# Side-chain changes in a minibinder against a Paenibacillus DinB-like protein

The target was a DinB-like domain-containing protein from Paenibacillus.

Target sequence: MSEIIESKDQLLEQFSEWISCVKKLNEYGEDVWNEEIAEGKWSLREIVSHMMLWDKYFFETAIEKIYKEEKLTITHQDFDEFNDKAKEYGKRTSIEELGEQSIDIREQIIQHIRKLSEEAYLASYMDSGEPFHIPQYLQDFIWHDQHHMGQLNDFIERH

Starting binder sequence: RERSLREELAELRRRLREYIEEFERLLEEARNDPDDDRIQDRLPFALMQIRQYARAIKAIEEEL

Here is the predicted structure of the unmutated complex.
Amino acid sequence: MSEIIESKDQLLEQFSEWISCVKKLNEYGEDVWNEEIAEGKWSLREIVSHMMLWDKYFFETAIEKIYKEEKLTITHQDFDEFNDKAKEYGKRTSIEELGEQSIDIREQIIQHIRKLSEEAYLASYMDSGEPFHIPQYLQDFIWHDQHHMGQLNDFIERH
Amino acid sequence: RERSLREELAELRRRLREYIEEFERLLEEARNDPDDDRIQDRLPFALMQIRQYARAIKAIEEEL
């Protein structure tokens, strides 16, 4: 019996769970989206914006580039500065737009990765000066998704 | 090709050391304030960066 690293299809299925989560969140109105998910924590709106903008960043700098066979443009990001900008974006963007953008960008990432050859999917990319490996990226962001979805599920159960 | 890989390996190792030091600073901050949400949000991304660099280094080492 071989030990199996999760397949591309298995990772993409897990990665898509955020889309289902956002579709459920779209059933709630402005008051719910503006509420802190727990005392002193980010609001639902801020979490969705945070997730969407990190997806957009990696799509534009890495995933789309790999698909087009172009040089990756990943740069070092200050986490706190990026997240502050993501929260500001969430404040000025309608919940309808945030939900739509979140679903669209995650779907784009999934479809682009699904279309890659196995070689392109498994490659280690270093041409931007920042390393990037798609399976590791998926594993890391699935963990990140699960953290926030756990918070959001608890929040929604109270509503 | 081999010389270019060794130069890339050296740069990756240097950056990995910097990211490990940053992770250690975050752990020290977490020890001092374990419930600080800013630190709890930063730790996963710092670890992700370390893992990406470590994987890249291993891939080059296997080619050499």
């Amino acid at each position: 019996m071989s030990e199996i690293i999760e397949s591309k299809d298995q990772l993409l299925e897990q990665f898509s769970e955020w889309i289902s989560c956002v579709k459920k969140l779209n059933e709630y109105g402005e008051d719910v989206w503006n509420e802190e998910i727990a005392e002193g924590k980010w609001s639902l709106r801020e979490i969705v914006s945070h997730m969407m903008l990190w997806d957009k960043y990696f799509f534009e700098t890495a995933i789309e580039k790999i698909y087009k066979e172009e040089k990756l443009t990943i740069t070092h990001q200050d986490f706190d500065e990026f997240n502050d900008k993501a929260k500001e974006y969430g404040k000025r963007t309608s919940i309808e737009e945030l939900g739509e953008q979140s679903i669209d960008i995650r779907e784009q990432i999934i479809q682009h990765i699904r279309k890659l050859s196995e070689e392109a999917y498994l490659a280690s990319y270093m041409d931007s000066g920042e390393p990037f490996h798609i399976p590791q990226y998926l594993q890391d962001f699935i963990w990140h998704d699960q953290h926030h979805m756990g918070q959001l599920n608890d929040f929604i159960e109270r509503h | 090709r081999e010389r270019s890989l060794r130069e890339e390996l050296a740069e990756l190792r240097r950056r990995l050391r910097e990211y490990i030091e940053e992770f250690e600073r975050l752990l020290e901050e977490a020890r001092n304030d374990p419930d600080d949400d800013r630190i709890q949000d930063r730790l996963p991304f710092a670890l992700m960066q370390i893992r990406q660099y470590a994987r890249a280094i291993k891939a080059i080492e296997e080619e050499l």

All structures and binding effects described here were predicted by computation, and none was measured.

## Mutant 1: Y53->F + R55->V

With Y53->F + R55->V, both in binder helix 2, computed binding went up sharply, and this mutant replaced the starting design as the incumbent. Losing the hydroxyl at position 53 removed a hydrogen bond to target E130, but the ring still lay against target P131. V55 gave up the arginine's hydrogen bond to target Q136 and made close contact with both H133 and Q136. Binder R38 also gained a salt bridge to target D84. Nonpolar groups may suit this patch because they cost less to remove from water, although neither change was tested alone.

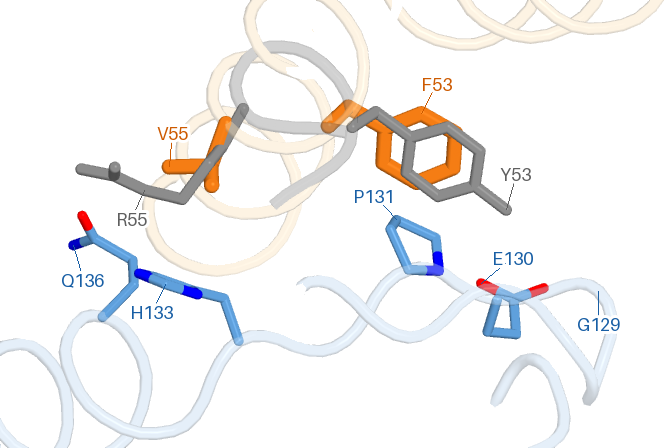
Y53->F and R55->V near target E130, P131, H133 and Q136, with old side chains in gray, new ones in orange and target residues in blue. These views use one predicted model apiece and draw its polar contacts as dashes; the text counts only contacts that most of the models share.

## Mutant 2: E8->W + F53->L

E8->W + F53->L was expected to reduce affinity greatly and was discarded. In helix 1, the tryptophan only grazed target M126, as the glutamate had, so its large ring found little to cover. L53 still touched target P131, but leucine lacks the flat face that lets an aromatic ring stack on proline. Binder R15 also lost its salt bridge to target E130. Either change could have been responsible.

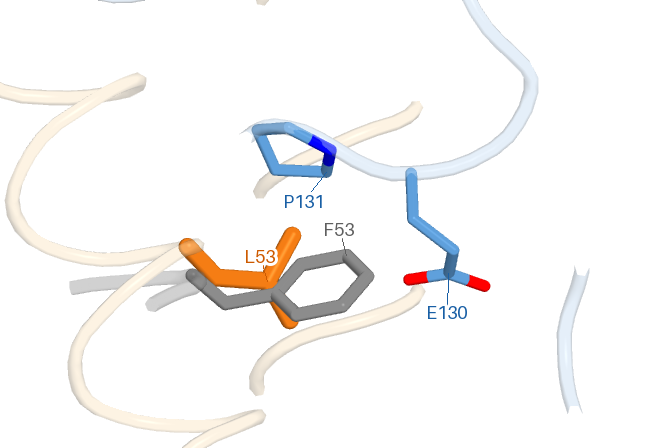
F53->L beside target E130 and P131.

## Mutant 3: L12->K

Computed binding went down with L12->K, leaving the incumbent in place. This helix 1 leucine had rested against target M126, whereas the lysine made only glancing contact with M126 and G129. The salt bridge between binder R38 and target D84 also disappeared. A charged, flexible side chain was probably a poor substitute for leucine beside the nonpolar methionine.

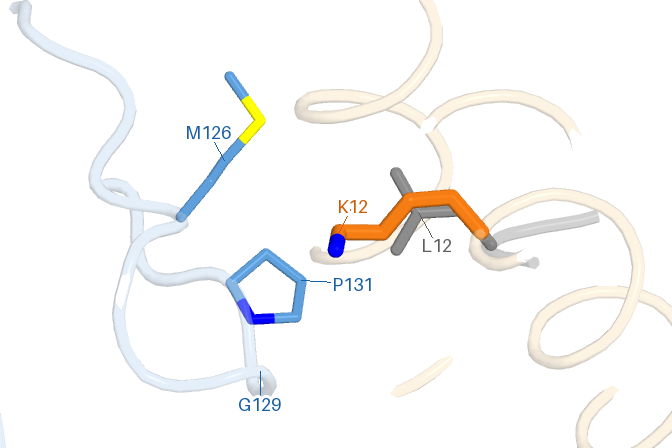
L12->K with target M126, G129 and P131.

## Mutant 4: D37->Q + F45->I

The helix 2 pair D37->Q + F45->I was expected to hurt considerably and was not kept. Neutral Q37 could not maintain the aspartate's salt bridge to target K41 and lay against target W42 instead. F45 had sat among target H50, W54, F79 and H144, while the smaller, branched isoleucine reached only W54 and F79. Both the lost charge pair and the poorer filling of this aromatic site could have contributed.

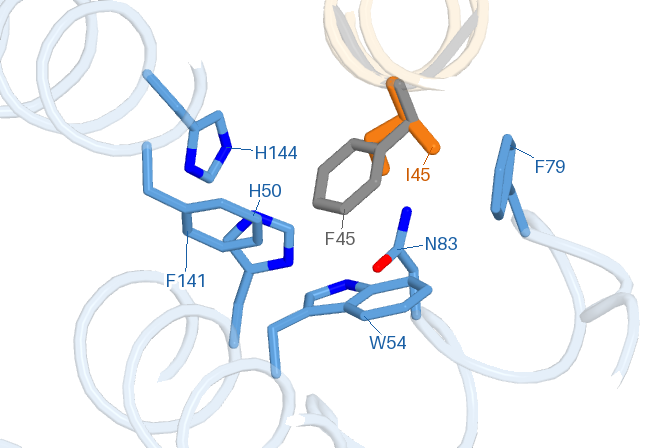
F45->I among target H50, W54, F79 and H144.

## Mutant 5: F53->L + A59->V

F53->L + A59->V lowered computed binding, so the incumbent stood. Near the end of helix 2, valine made fuller contact with target S124 than alanine had, and L53 again remained on target P131. Farther along the interface, binder F45 lost touch with target H50, and binder M48 with target H144. The added bulk may have shifted the helix, or leucine may have fitted the proline less well than phenylalanine.

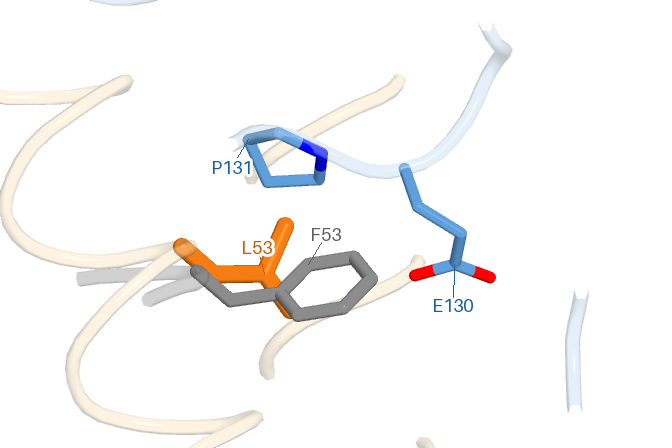
F53->L next to target P131 and E130.

## Mutant 6: D41->E

The single change D41->E was expected to enhance affinity substantially, and it was carried forward in the new incumbent. The helix 2 aspartate had both touched and hydrogen-bonded to target W42. Glutamate kept the contact without the hydrogen bond, and neighboring binder R42 settled against target F79. These differences did not readily explain so large a gain. One possibility was that the extra methylene placed the carboxylate better relative to the nearby target histidines H50, H147 and H148.

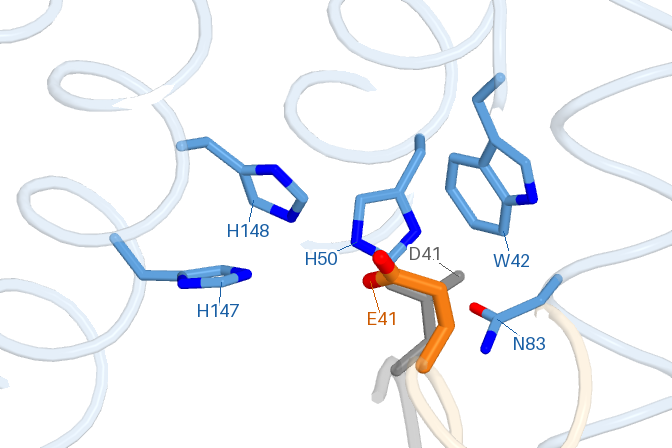
D41->E with target W42, H50, N83, H147 and H148.

## Mutant 7: F45->M

F45->M was expected to hurt and was set aside. Phenylalanine had contacted target H50, W54, F79, F141 and H144, of which methionine retained only W54 and F79. Binder R42 also drew away from target F79. Since the change was made alone and both residues are hydrophobic, the result suggested that this site favored a broad, rigid ring over a flexible chain.

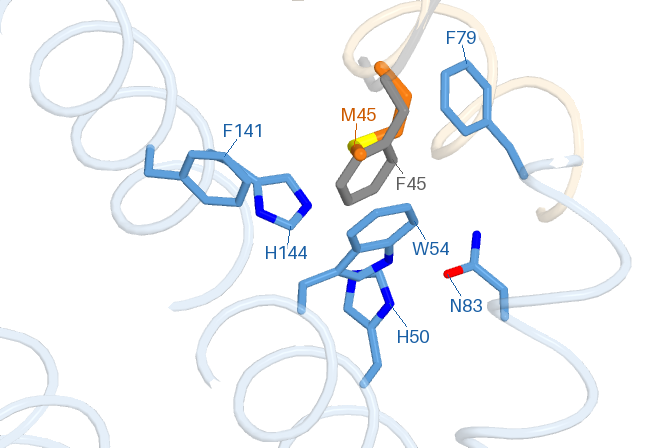
F45->M surrounded by target H50, W54, F79, F141 and H144.

## Mutant 8: A46->G + V55->M

Computed binding dropped steeply for A46->G + V55->M, and neither change was retained. Position 46 lay at the fringe of target F79 with either residue, but glycine in the middle of helix 2 could have destabilized the helix. M55 kept the valine's contact with target Q136 and lost that with H133, perhaps because a long side chain fitted less snugly. New hydrogen bonds, including binder Y19 to target H76 and binder E41 to target H50, did not compensate.

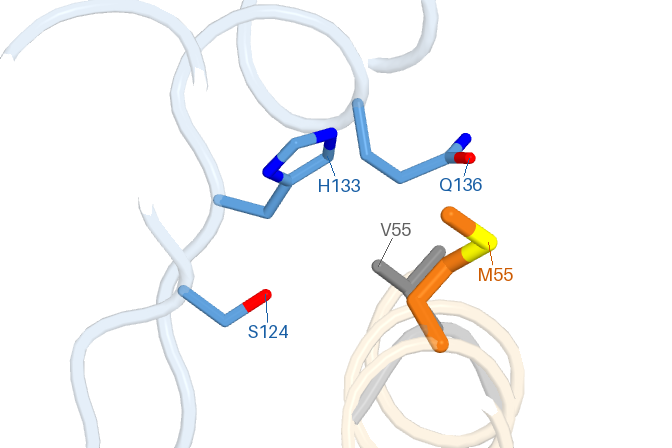
V55->M near target S124, H133 and Q136.

## Mutant 9: Q52->Y

On its own, Q52->Y was expected to reduce affinity markedly, and the incumbent was unchanged. The helix 2 glutamine had nestled against target P131, F132, H133 and Q136 while hydrogen-bonding to the H133 backbone. Tyrosine reached target Y137 but lost H133 altogether. Binder R38, R42 and M48 also lost contacts with target D80, F79 and H144, respectively. The large ring probably both removed a well-placed polar anchor and disturbed the seating of the helix.

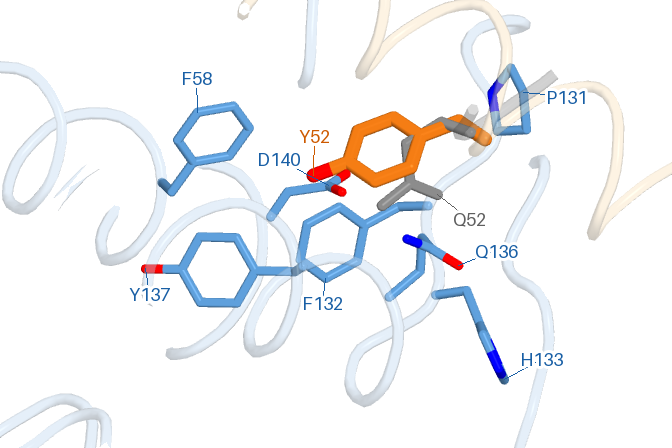
Q52->Y against target P131, F132, H133, Q136 and Y137.

## Mutant 10: R15->L + F45->P

R15->L + F45->P sent computed binding far down and was rejected. In helix 1, R15 had hydrogen-bonded to the backbone of target G129 and formed a salt bridge with E130. Leucine could do neither and had no lasting contact with the target. Of the aromatic site around position 45, proline touched only target F79, and its missing backbone NH was likely to strain helix 2. Both changes were plausible causes.

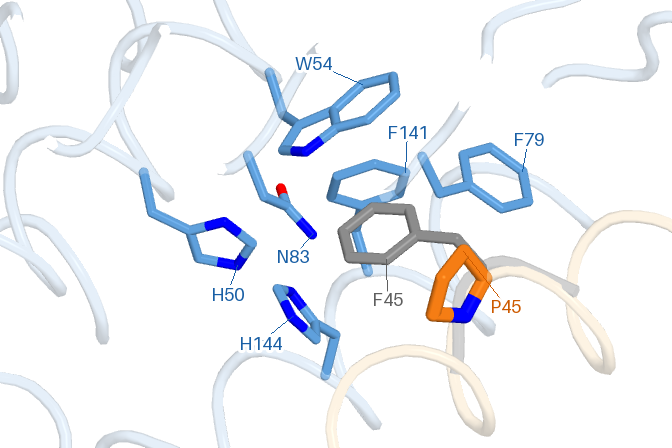
F45->P with target H50, W54, F79, F141 and H144.

## Mutant 11: R15->Y + F53->L

R15->Y + F53->L was expected to hurt badly and was also left behind. Tyrosine preserved neither of the arginine's interactions with target G129 and E130, and binder Y19 hydrogen-bonded to E130 instead. L53 stayed on target P131, while binder P44 lost contact with target H144. A neutral hydroxyl apparently could not replace a charge pair, but F53->L, which had now accompanied several losses without being tested alone, may have shared the blame.

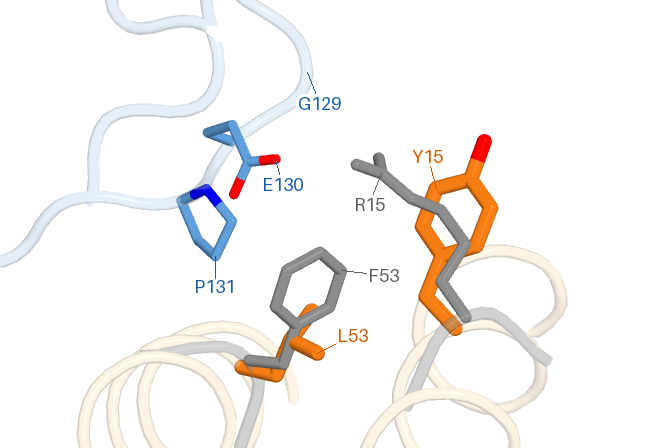
R15->Y and F53->L beside target G129, E130 and P131.

## Mutant 12: L12->S + Q52->N

A large fall in computed binding followed L12->S + Q52->N, so the incumbent remained. Serine was too small to preserve the leucine's close contact with target M126. Asparagine, one methylene shorter than glutamine, hydrogen-bonded to the backbone of target P131 instead of H133 and no longer touched F132, H133 or Q136. Binder E41 gained hydrogen bonds to target H50 and H144, while binder F45 lost contact with both. Shortened reach at either changed position could have caused the decline.

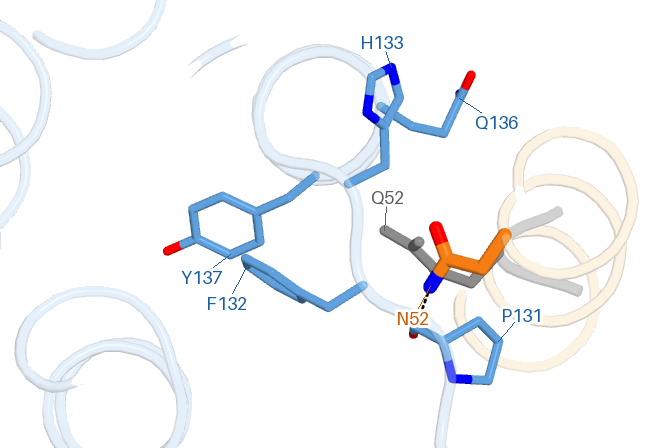
Q52->N with target P131, F132, H133 and Q136.

## Mutant 13: R51->H + Q52->H

The adjacent helix 2 changes R51->H + Q52->H were expected to reduce affinity and were not adopted. H51 traded the arginine's salt bridge with target D140 for hydrogen bonds to Q136 and D140. H52 kept the glutamine's contacts, including the hydrogen bond to the target H133 backbone, and also reached Y137. At target M126, binder A56 and I60 took the place of binder L12. With so much preserved, the contacts offered no clear explanation for the decline.

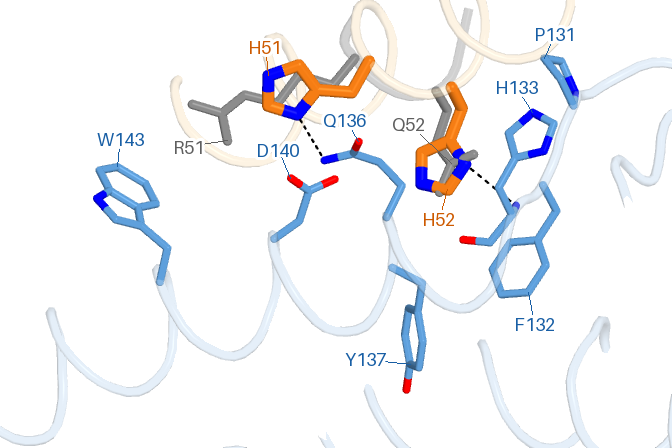
R51->H and Q52->H near target F132, H133, Q136, Y137 and D140.

## Mutant 14: P44->F + R51->H

P44->F + R51->H was expected to help, and this mutant became the incumbent. The proline in helix 2 had touched target W143 and H144, and phenylalanine extended that contact to D140 and F141. H51 again hydrogen-bonded to target Q136 and D140. Binder F45 lost contact with target H50 and H144, while binder E41 came to touch and hydrogen-bond to H50.

A ring at position 44 plausibly covered more aromatic surface, and removing proline may have regularized the helix. R51->H had now appeared in both a loss and a gain, which pointed toward F44 without isolating its effect.

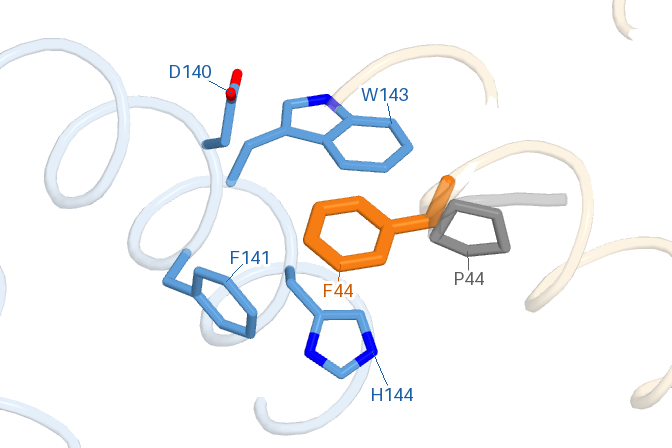
P44->F against target D140, F141, W143 and H144.

## Mutant 15: E11->Y + L47->K

Computed binding was essentially unchanged by E11->Y + L47->K, and the incumbent was kept. Neither original residue had made a persistent contact with the target. Y11, in helix 1, added a hydrogen bond to the backbone of target G129, and K47, in helix 2, just brushed target W143. Such peripheral contacts may offer little over interactions with water, though opposing effects could also have cancelled.

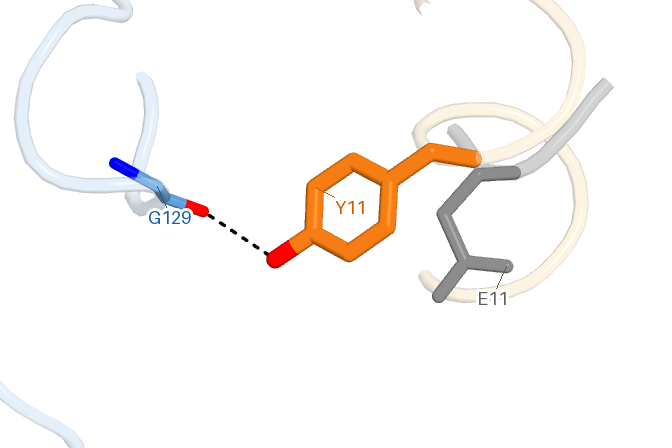
E11->Y beside target G129.

## Mutant 16: E41->D + F45->M

E41->D + F45->M was expected to reduce affinity and did not displace the incumbent. E41 had lain against target W42, H50 and H144, with hydrogen bonds to H50, H144 and H148. The shorter aspartate kept W42 and bonded to H50 and N83, but no longer reached H144 or H148. M45 touched target W54 and F79, just as F45 did in this incumbent, and binder R38 lost its salt bridge to target D84. The result agreed with the earlier single changes, which had favored glutamate at 41 and phenylalanine at 45.

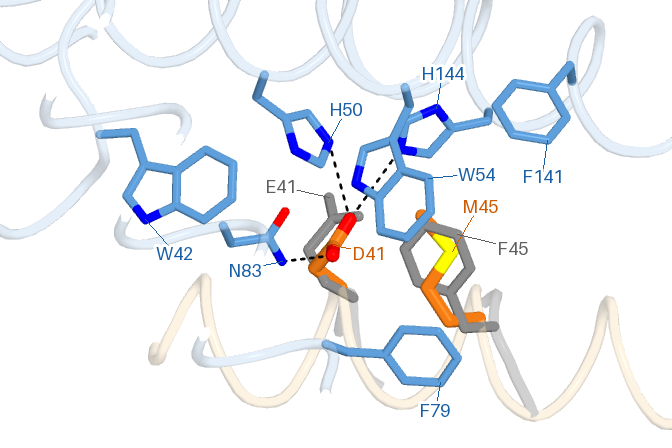
E41->D and F45->M with target W42, H50, W54, F79, N83 and H144.

## The resulting design

Mutant 14 was the best design overall, carrying Y53->F + R55->V + D41->E + P44->F + R51->H. Its interface was predicted with confidence, and its computed binding was far above that of the starting design.

Final binder sequence: RERSLREELAELRRRLREYIEEFERLLEEARNDPDDDRIQERLFFALMQIHQFAVAIKAIEEEL

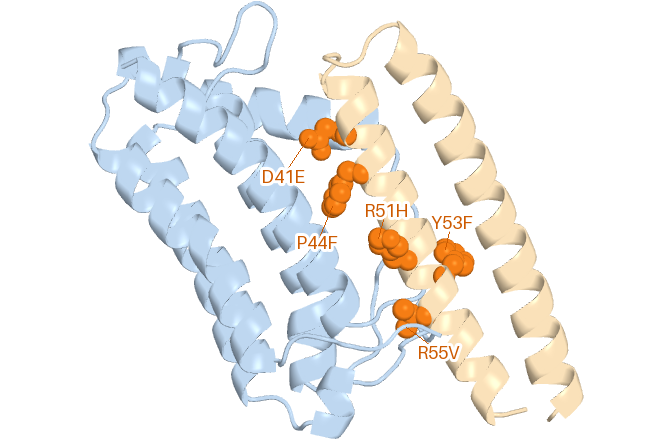
The whole final complex, with the target in pale blue, the binder in pale orange and side chains that differ from the start as orange spheres.

## What the predictions favored for this target

Binder helix 2 carried most of the interface. Single changes gave the clearest evidence, favoring glutamate at 41 beside target W42 and the histidines, phenylalanine at 45 against target W54 and F79, and glutamine at 52 along the target P131–H133 loop. In helix 1, they favored nonpolar leucine at 12 against target M126.

Combined changes gave less direct support for an aromatic ring at 44 near target F141 and W143, phenylalanine at 53 on target P131, and compact valine at 55. They also favored keeping the charges of binder R15 and D37, opposite target E130 and K41. Histidine at 51 was compatible with the best design but had no demonstrated benefit of its own. Binder R38 and M48 were never varied, but contacted the target's acidic D80 and D84 and aromatic F58 and F141, respectively.

The predictions argued against shortening the acid at 41, removing the ring at 45, enlarging 52 to tyrosine or placing lysine at 12. Mutants with leucine at 53, or with glycine or proline introduced into the middle of helix 2, also fared poorly, although those changes were never isolated. Extra contacts at the margins did not reliably raise computed binding.